Substitutions in a helical minibinder against an ACT domain-containing protein

The target, an ACT domain-containing protein from Desulfobacterales, has the sequence MNSTFFRGAWPYAVLDPGEKLPLWAGPAVLLSVTRTQAETTVVCQEENVPAGITCNRSWRCLRVGGVLDFSQTGILSSLTAPLAEEGIPVYVLSTFSTDLILIKEKDLFLAMLALTRSGNRVFSENGQEWLP

The starting binder has the sequence SPDEEERKFLREFAKLMQQFIKLKRAILEALAEGRKGKVKKLKKELKKLEKKIKKFLKDKAPPEMKDFRDRLAKQLDKMFERFLKKLKEREEQQ

Folding the sequences together gives this model.
Amino acid sequence: MNSTFFRGAWPYAVLDPGEKLPLWAGPAVLLSVTRTQAETTVVCQEENVPAGITCNRSWRCLRVGGVLDFSQTGILSSLTAPLAEEGIPVYVLSTFSTDLILIKEKDLFLAMLALTRSGNRVFSENGQEWLP
Amino acid sequence: SPDEEERKFLREFAKLMQQFIKLKRAILEALAEGRKGKVKKLKKELKKLEKKIKKFLKDKAPPEMKDFRDRLAKQLDKMFERFLKKLKEREEQQ
Repeated sequence: MNSTFFRGAWPYAVLDPGEKLPLWAGPAVLLSVTRTQAETTVVCQEENVPAGITCNRSWRCLRVGGVLDFSQTGILSSLTAPLAEEGIPVYVLSTFSTDLILIKEKDLFLAMLALTRSGNRVFSENGQEWLP
Repeated sequence: SPDEEERKFLREFAKLMQQFIKLKRAILEALAEGRKGKVKKLKKELKKLEKKIKKFLKDKAPPEMKDFRDRLAKQLDKMFERFLKKLKEREEQQ
């Protein structure tokens, strides 16, 4: 499976339930909002988050390569299983056409090793394969 | 077990590479601050660390990981050469 890391750092912030989406969250290269009765979670550009907002910083984003549809199985697990075997926590965001896997910066190199060892191919944003 | 030896190898290599990446970052920061003496000192530390990582790859990789180890060693060489070239270019711009 071909996967590409985006440059940049991504926080996710926790807001009170029912809180309006703050203007600071967008515009962004990546914006994700998840709302439950208990909370609203925002994923956005790290530099957009104001001081005083509770957030978990220093995530890097891996985009699953290719175009996915709902009938395909095992593709995400083929990426997340090697990461889980190494004890690497992940946060997954699904879009219409792909999955985004957020990995803490401190775990990024081990994640790249685990993915490559399991037969996956990892690319930088400029398209250069990390370990040909 | 073999799986445990493999995971121990991967985790230790990743730890060493995180130190390598952190040191590269510290060198670029020192250069941006104009601290030429610190840049020189940290470059020596980076070269020493690179040698330590190469020795680790040679000495500690489980036998079944020989091909993967060799790919890692080549990648480390590429990363080091690219960084030294980038650093030289930035030093000449000052």

The site comprises the target's helical residues F109, L110, L113 and T116, the charged E85, E86, E105, K106 and R117, and a C-terminal loop carrying Q128, W130, L131 and P132. The binder meets it with helices 1 and 3. All structures and binding outcomes here come from computation, and none has been measured.

Mutant 1 changes binder R to I at position 71 and R to A at position 82, both in helix 3. R71 lies against target L131 and hydrogen-bonds to the backbone of L131 and P132, while R82 grazes Q128. With these substitutions, binding would probably be severely compromised. No reliable pose emerges. Isoleucine cannot make those side-chain hydrogen bonds, a plausible but unisolated cause.

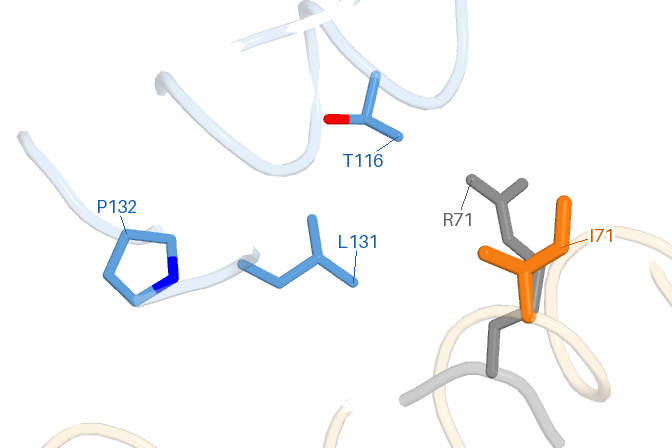
R to I at position 71 near target T116, L131 and P132, with old side chains gray, new ones orange and target residues blue in the close-ups. Here and below, any dashes link polar atoms that lie close in one sampled model; the text follows the consensus of the predictions, so the two can differ.

Mutant 2 changes R to Y at position 7 and A to L at position 14, in helix 1. R7 forms a salt bridge with target E85 and touches E86; A14 sits against L110. This variant should bind far less tightly than the starting design. Its placement is uncertain. Tyrosine removes a complementary charge, and leucine may crowd a space suited to alanine.

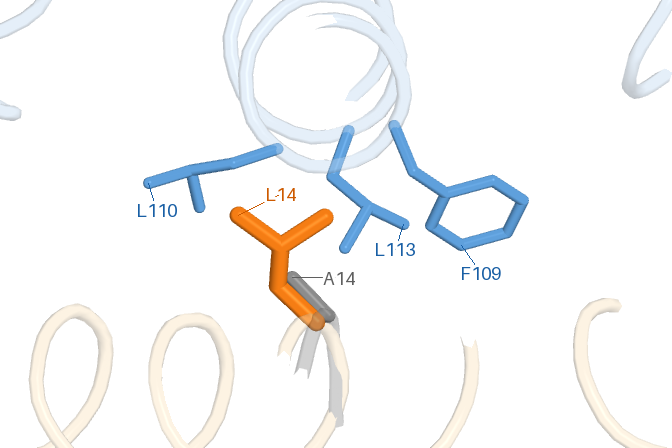
A to L at position 14, overlaid on the earlier pose, near target F109, L110 and L113.

Mutant 3 changes Q to T at position 18, K to D at 22, Q to L at 75 and K to R at 78. Q18 hydrogen-bonds to the target K106 backbone, and K22 has no stable contact. Q75 touches W130 and L131 and hydrogen-bonds to the W130 backbone; K78 brushes P132. The model predicts improved binding, and all four substitutions carry forward in the best design so far. L75 contacts target F109, W130 and L131, while R78 takes over the W130 backbone bond and rests against P132. T18 only skims K106 and F109, and D22 makes no lasting contact. Adding nonpolar contact while retaining a bond to W130 may explain the gain, though no single substitution can be credited.

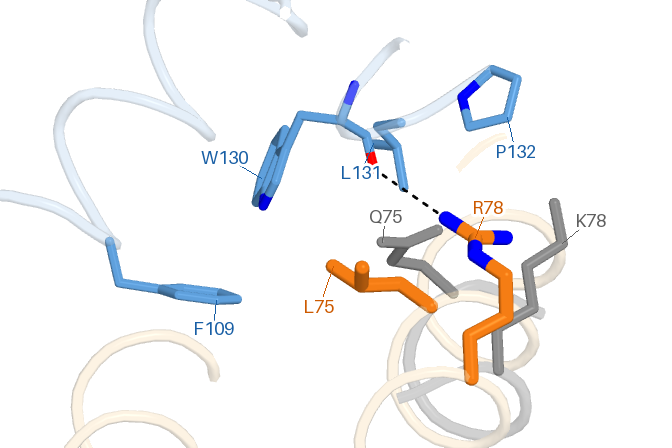
Q to L at position 75 and K to R at 78, near target F109, W130, L131 and P132.

Mutant 4 changes L to I at position 10 and L to T at 72. L10 contacts target L113 and R117, and L72 contacts L131. If both were made, binding would probably be much weaker than for the best design so far. The model cannot settle on a complex. Both replacements branch close to the backbone, which may suit these helical positions poorly.

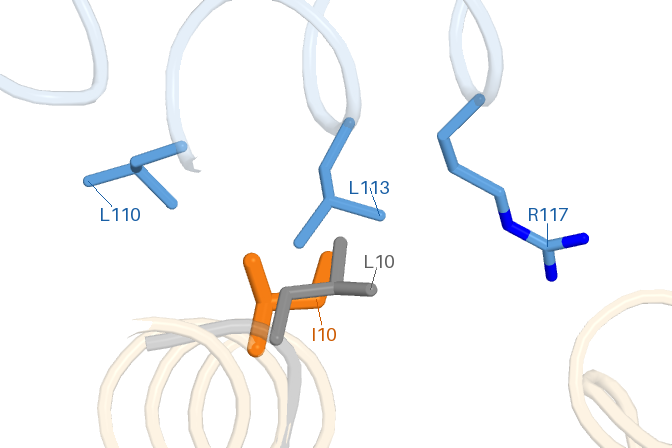
L to I at position 10, overlaid on the earlier pose, near target L110, L113 and R117.

Mutant 5 changes F to H at position 13 and L to Y at 72. F13 lies against target F109 and L113, and L72 against L131. The variant should bind far less tightly than the best design so far. It has no dependable pose. Both substitutions bring polar groups to a nonpolar surface, and tyrosine also adds bulk.

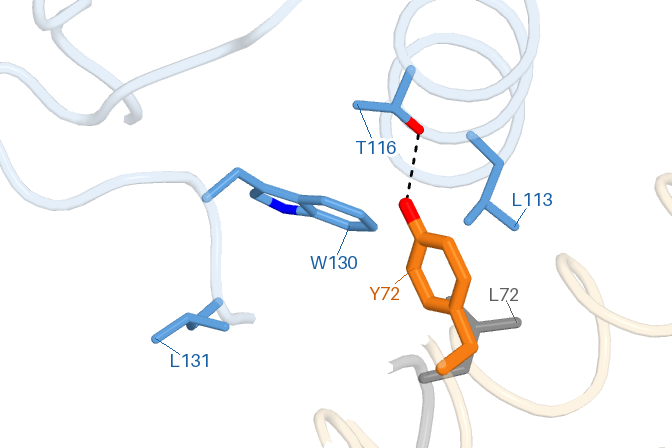
L to Y at position 72, near target L113, T116, W130 and L131.

Mutant 6 changes E to R at position 6 and F to L at 68. E6 forms a salt bridge with target R117, while F68 spans L113, T116, R117 and L131. The model predicts strongly impaired binding. No clear arrangement results. Arginine at position 6 would probably repel R117, although the smaller residue at 68 may also contribute.

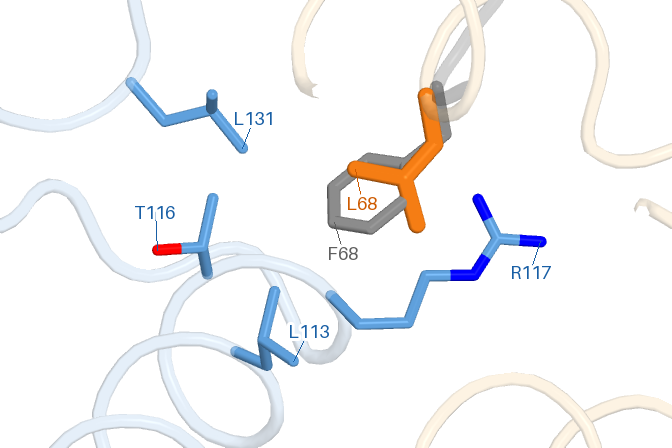
F to L at position 68, overlaid on the earlier pose, near target L113, T116, R117 and L131.

Mutant 7 changes F to M at position 68 and R to I at 78. These replace the ring spanning four target residues and the arginine bonded to the W130 backbone. Binding would probably be about the same, and the best design so far stays unchanged. M68 retains T116 and L131, and I78 retains P132. Binder D3 gains a salt bridge with target R117, and binder R7 gains one with E86 while approaching the like-charged R117. Neither the ring nor the R78 hydrogen bond appears indispensable, though the new bridges may compensate.

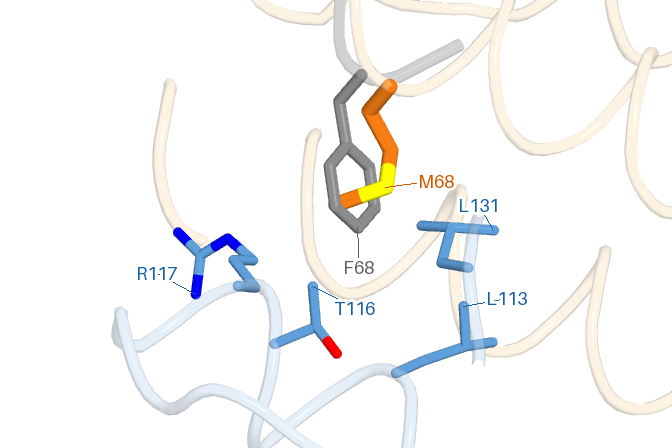
F to M at position 68, near target L113, T116, R117 and L131.

Mutant 8 changes F to E at position 68 and L to M at 75. F68 covers target L113, T116, R117 and L131; L75 touches F109, W130 and L131. This variant should bind less tightly than the best design so far. E68 keeps only R117, through a salt bridge, and M75 exchanges W130 for M112. Binder I21 and K24 reach target P132 and binder M79 reaches L131, but R71 loses L131 and E6 loses its close fit against R117. The new charge pair apparently cannot offset the lost nonpolar contact and rearranged loop interactions.

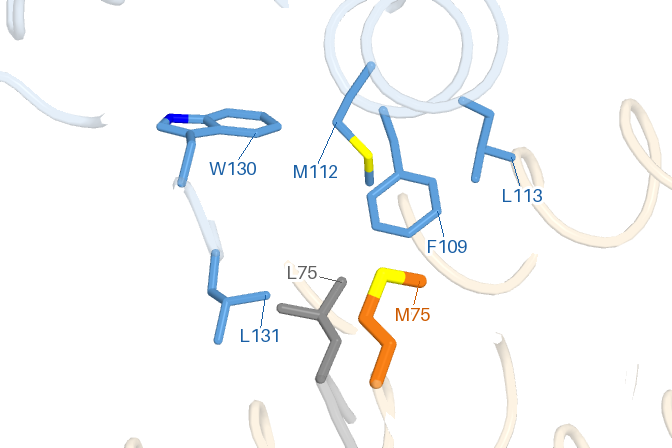
L to M at position 75, near target F109, M112, L113, W130 and L131.

Mutant 9 changes R to K at position 11, M to I at 65, R to H at 71 and R to N at 78. R11 pairs with target E86 and touches L110, M65 in a binder loop contacts R117, and R71 and R78 bond to the target's C-terminal backbone. The computed result is greatly impaired binding. The pose is unresolved. All three arginines become shorter residues, which may fail to reach their partners.

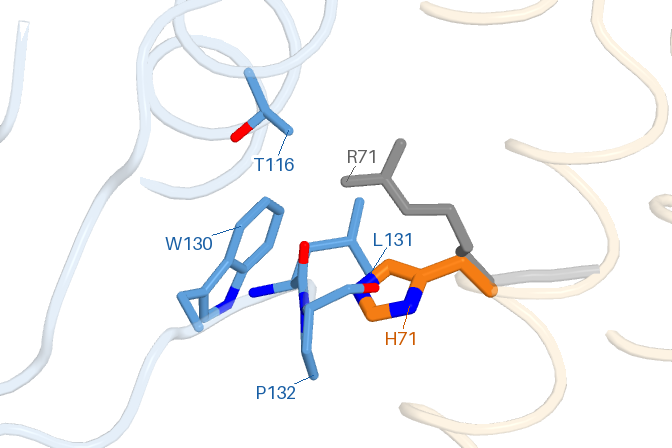
R to H at position 71, overlaid on the earlier pose, near target T116, W130, L131 and P132.

Mutant 10 changes F to R at position 13, T to V at 18, I to H at 21 and R to H at 78. F13 and I21 contact target F109, F13 also meets L113, T18 skims K106 and F109, and R78 bonds to W130. Binding would probably be severely compromised. No trustworthy complex forms in the model. Surrounding F109 with polar side chains is a likely cost.

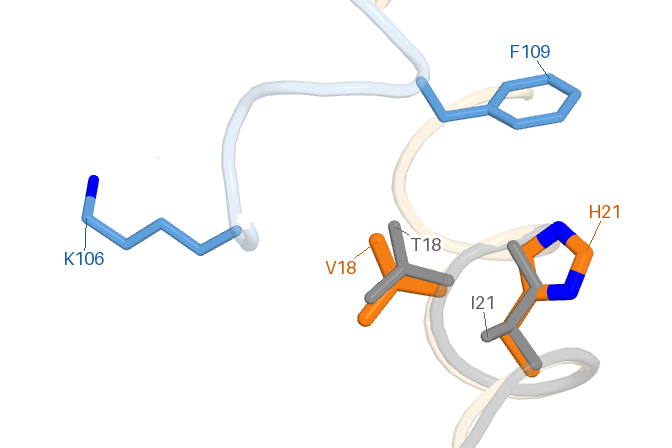
I to H at position 21 and T to V at 18, overlaid on the earlier pose, near target K106 and F109.

Mutant 11 changes A to N at position 14, I to L at 21, F to D at 68 and L to I at 75. The original residues touch target L110, F109, the patch around T116, and F109 with the C-terminal loop, respectively. The variant should bind far less tightly than the best design so far. Its position remains undefined. Asparagine and aspartate match nonpolar partners poorly, so the two conservative exchanges cannot be judged separately.

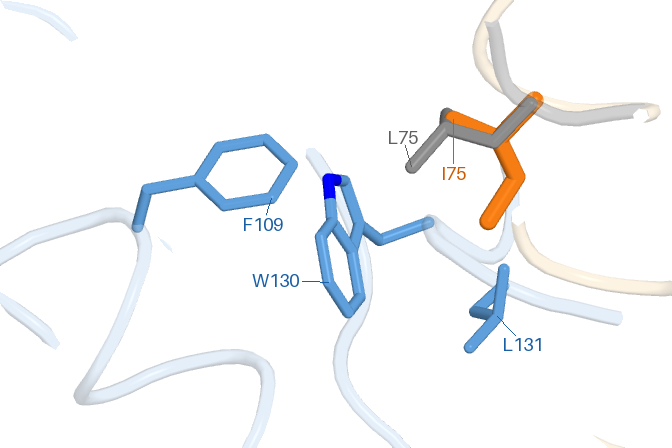
L to I at position 75, overlaid on the earlier pose, near target F109, W130 and L131.

Mutant 12 changes L to Q at position 72 and L to N at 75. Both leucines contact target L131, and L75 also meets F109 and W130. The model predicts strongly impaired binding. Q72 shifts to P132, and N75 scarcely reaches L131. Binder I21 loses F109, and F68 trades T116 and R117 for P132. Although R7 gains a bridge to E86, the two amides seem unable to hold the nonpolar interface together.

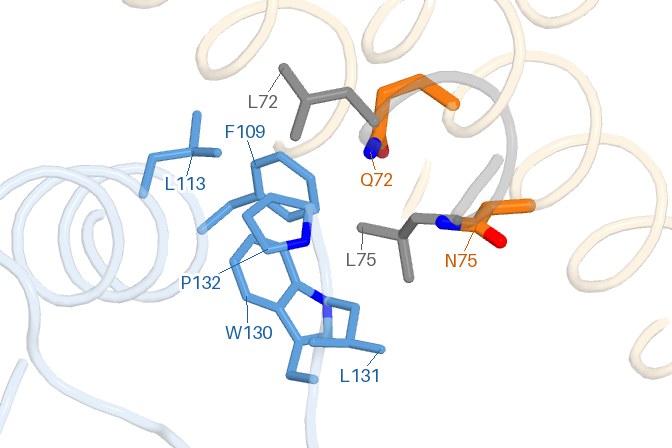
L to N at position 75 and L to Q at 72, near target F109, L113, W130, L131 and P132.

Mutant 13 changes R to F at position 7, M to I at 65, L to Y at 72 and R to K at 78. The old residues engage target E85 and E86, R117, L131, and W130 and P132, respectively. Binding would probably be much weaker. The model offers no credible placement. Losing the E85 salt bridge or crowding L131 could each contribute.

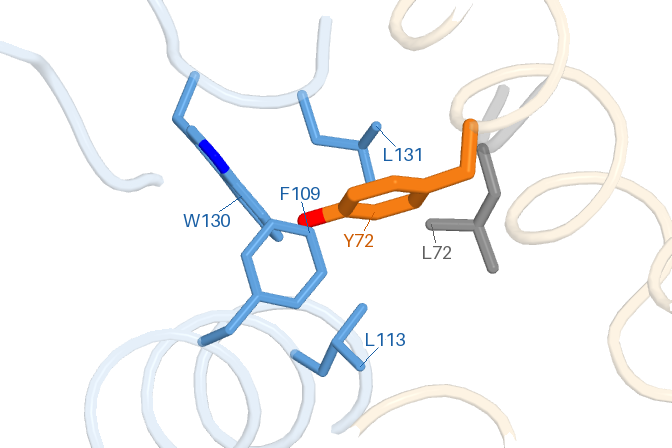
L to Y at position 72, overlaid on the earlier pose, near target F109, L113, W130 and L131.

Mutant 14 changes F to L at position 13, M to D at 65, L to F at 75 and R to T at 82. F13 and L75 flank target F109, M65 touches R117, and R82 grazes Q128. The variant should bind far less tightly than the best design so far. No pose is well supported. Positions 13 and 75 stay hydrophobic, so shape may matter there, but the other substitutions confound this reading.

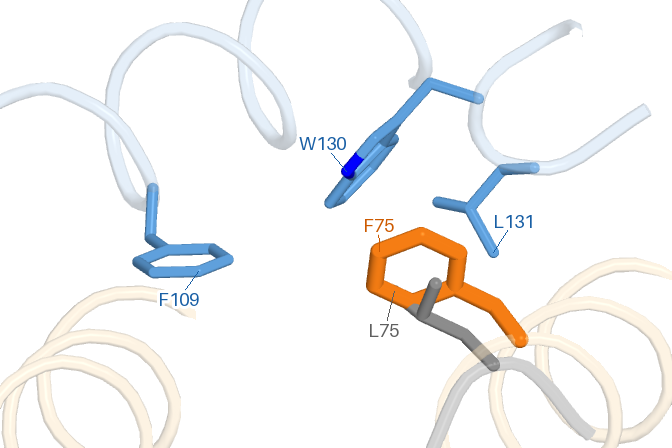
L to F at position 75, near target F109, W130 and L131.

Mutant 15 changes R to K at position 7 and M to Q at 65. R7 bridges to target E85 and touches E86, and M65 lies against R117. The computed result is greatly impaired binding. The binder cannot be placed with confidence. Charge is preserved, suggesting that arginine's geometry, methionine's nonpolar contact, or both matter.

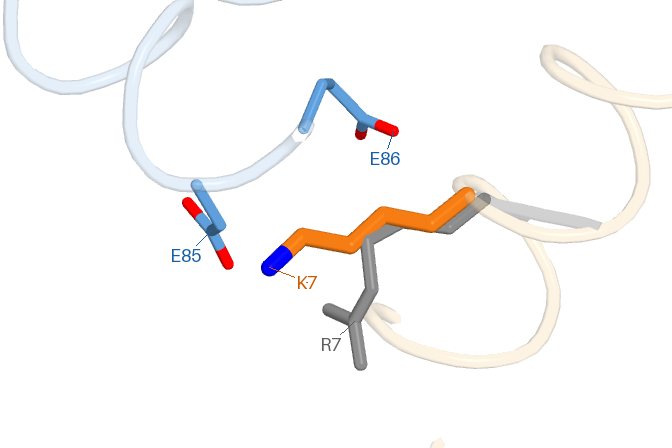
R to K at position 7, overlaid on the earlier pose, near target E85 and E86.

Mutant 16 changes R to K at position 7, F to D at 68, L to G at 75 and R to T at 82. R7 pairs with target E85, F68 and L75 flank L131, and R82 brushes Q128. Binding would probably be severely compromised. The binder adopts a different pose: K7 and D68 lack stable contacts, G75 just reaches L110, and T82 meets E86 and G87. Removing two large hydrophobic side chains plausibly unseats it.

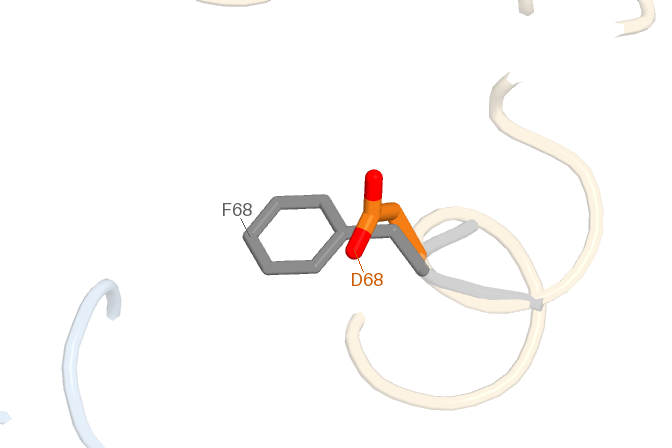
F to D at position 68, with the old binder overlaid on the new pose and no target residue close enough to draw.

Mutant 17 changes K to R at position 38 and F to W at 68. K38, in helix 2, has no stable target contact; F68 spans L113, T116, R117 and L131. This variant should bind more tightly than the best design so far, and both substitutions are kept. R38 still makes no lasting contact, while W68 touches T116, R117 and L131. Positions 68 and 13 lose L113, and E6 fits less closely against R117. The D3 and R7 changes of mutant 7 recur, so they seem insufficient to explain the gain. The broader tryptophan ring is a plausible source, though it is not tested alone.

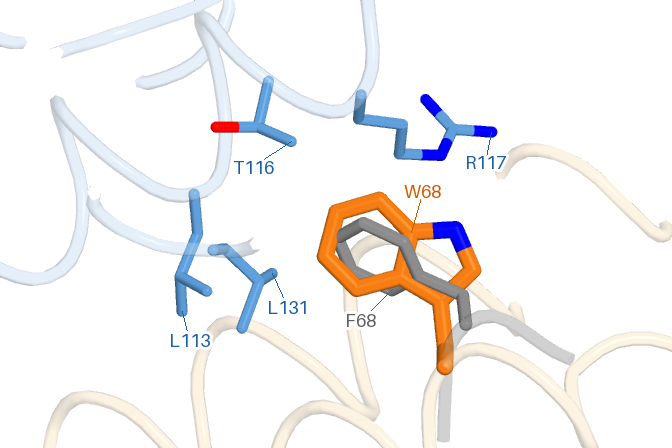
F to W at position 68, near target L113, T116, R117 and L131.

The best design overall combines mutants 3 and 17. It has a confidently modelled interface and is predicted to bind far better than the starting binder. Its sequence is SPDEEERKFLREFAKLMTQFIDLKRAILEALAEGRKGRVKKLKKELKKLEKKIKKFLKDKAPPEMKDWRDRLAKLLDRMFERFLKKLKEREEQQ

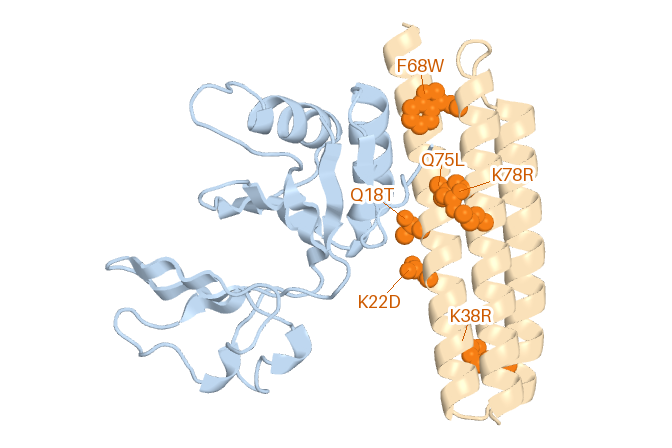
The final complex, with the target pale blue, the binder pale orange and side chains that differ from the start as orange spheres.

The predictions favor a close-fitting nonpolar surface over target F109, L110, L113 and L131. In helix 1 this comes from L10, F13, the small A14, M17 and I21; in helix 3, from L72, L75 and M79. Position 68 favors a large nonpolar side chain against T116, R117 and L131, with tryptophan in the best design and methionine tolerated.

Around this core, the predictions favor arginines at binder positions 7 and 11 facing target E85 and E86, acids at 3 and 6 facing R117, and R25 facing E105. Methionine is retained in the loop at 65. R71 and R78 supply hydrogen bonds to the backbone of target W130 through P132, with R78 appearing the more replaceable.

The modelled results argue against polar residues in the core, acids at 68, added bulk at 14 or 72, and a positive charge at 6. Even conservative exchanges, such as lysine at 7 or isoleucine at 10, warrant caution. Because every mutant combines substitutions, these preferences for individual positions remain inferences.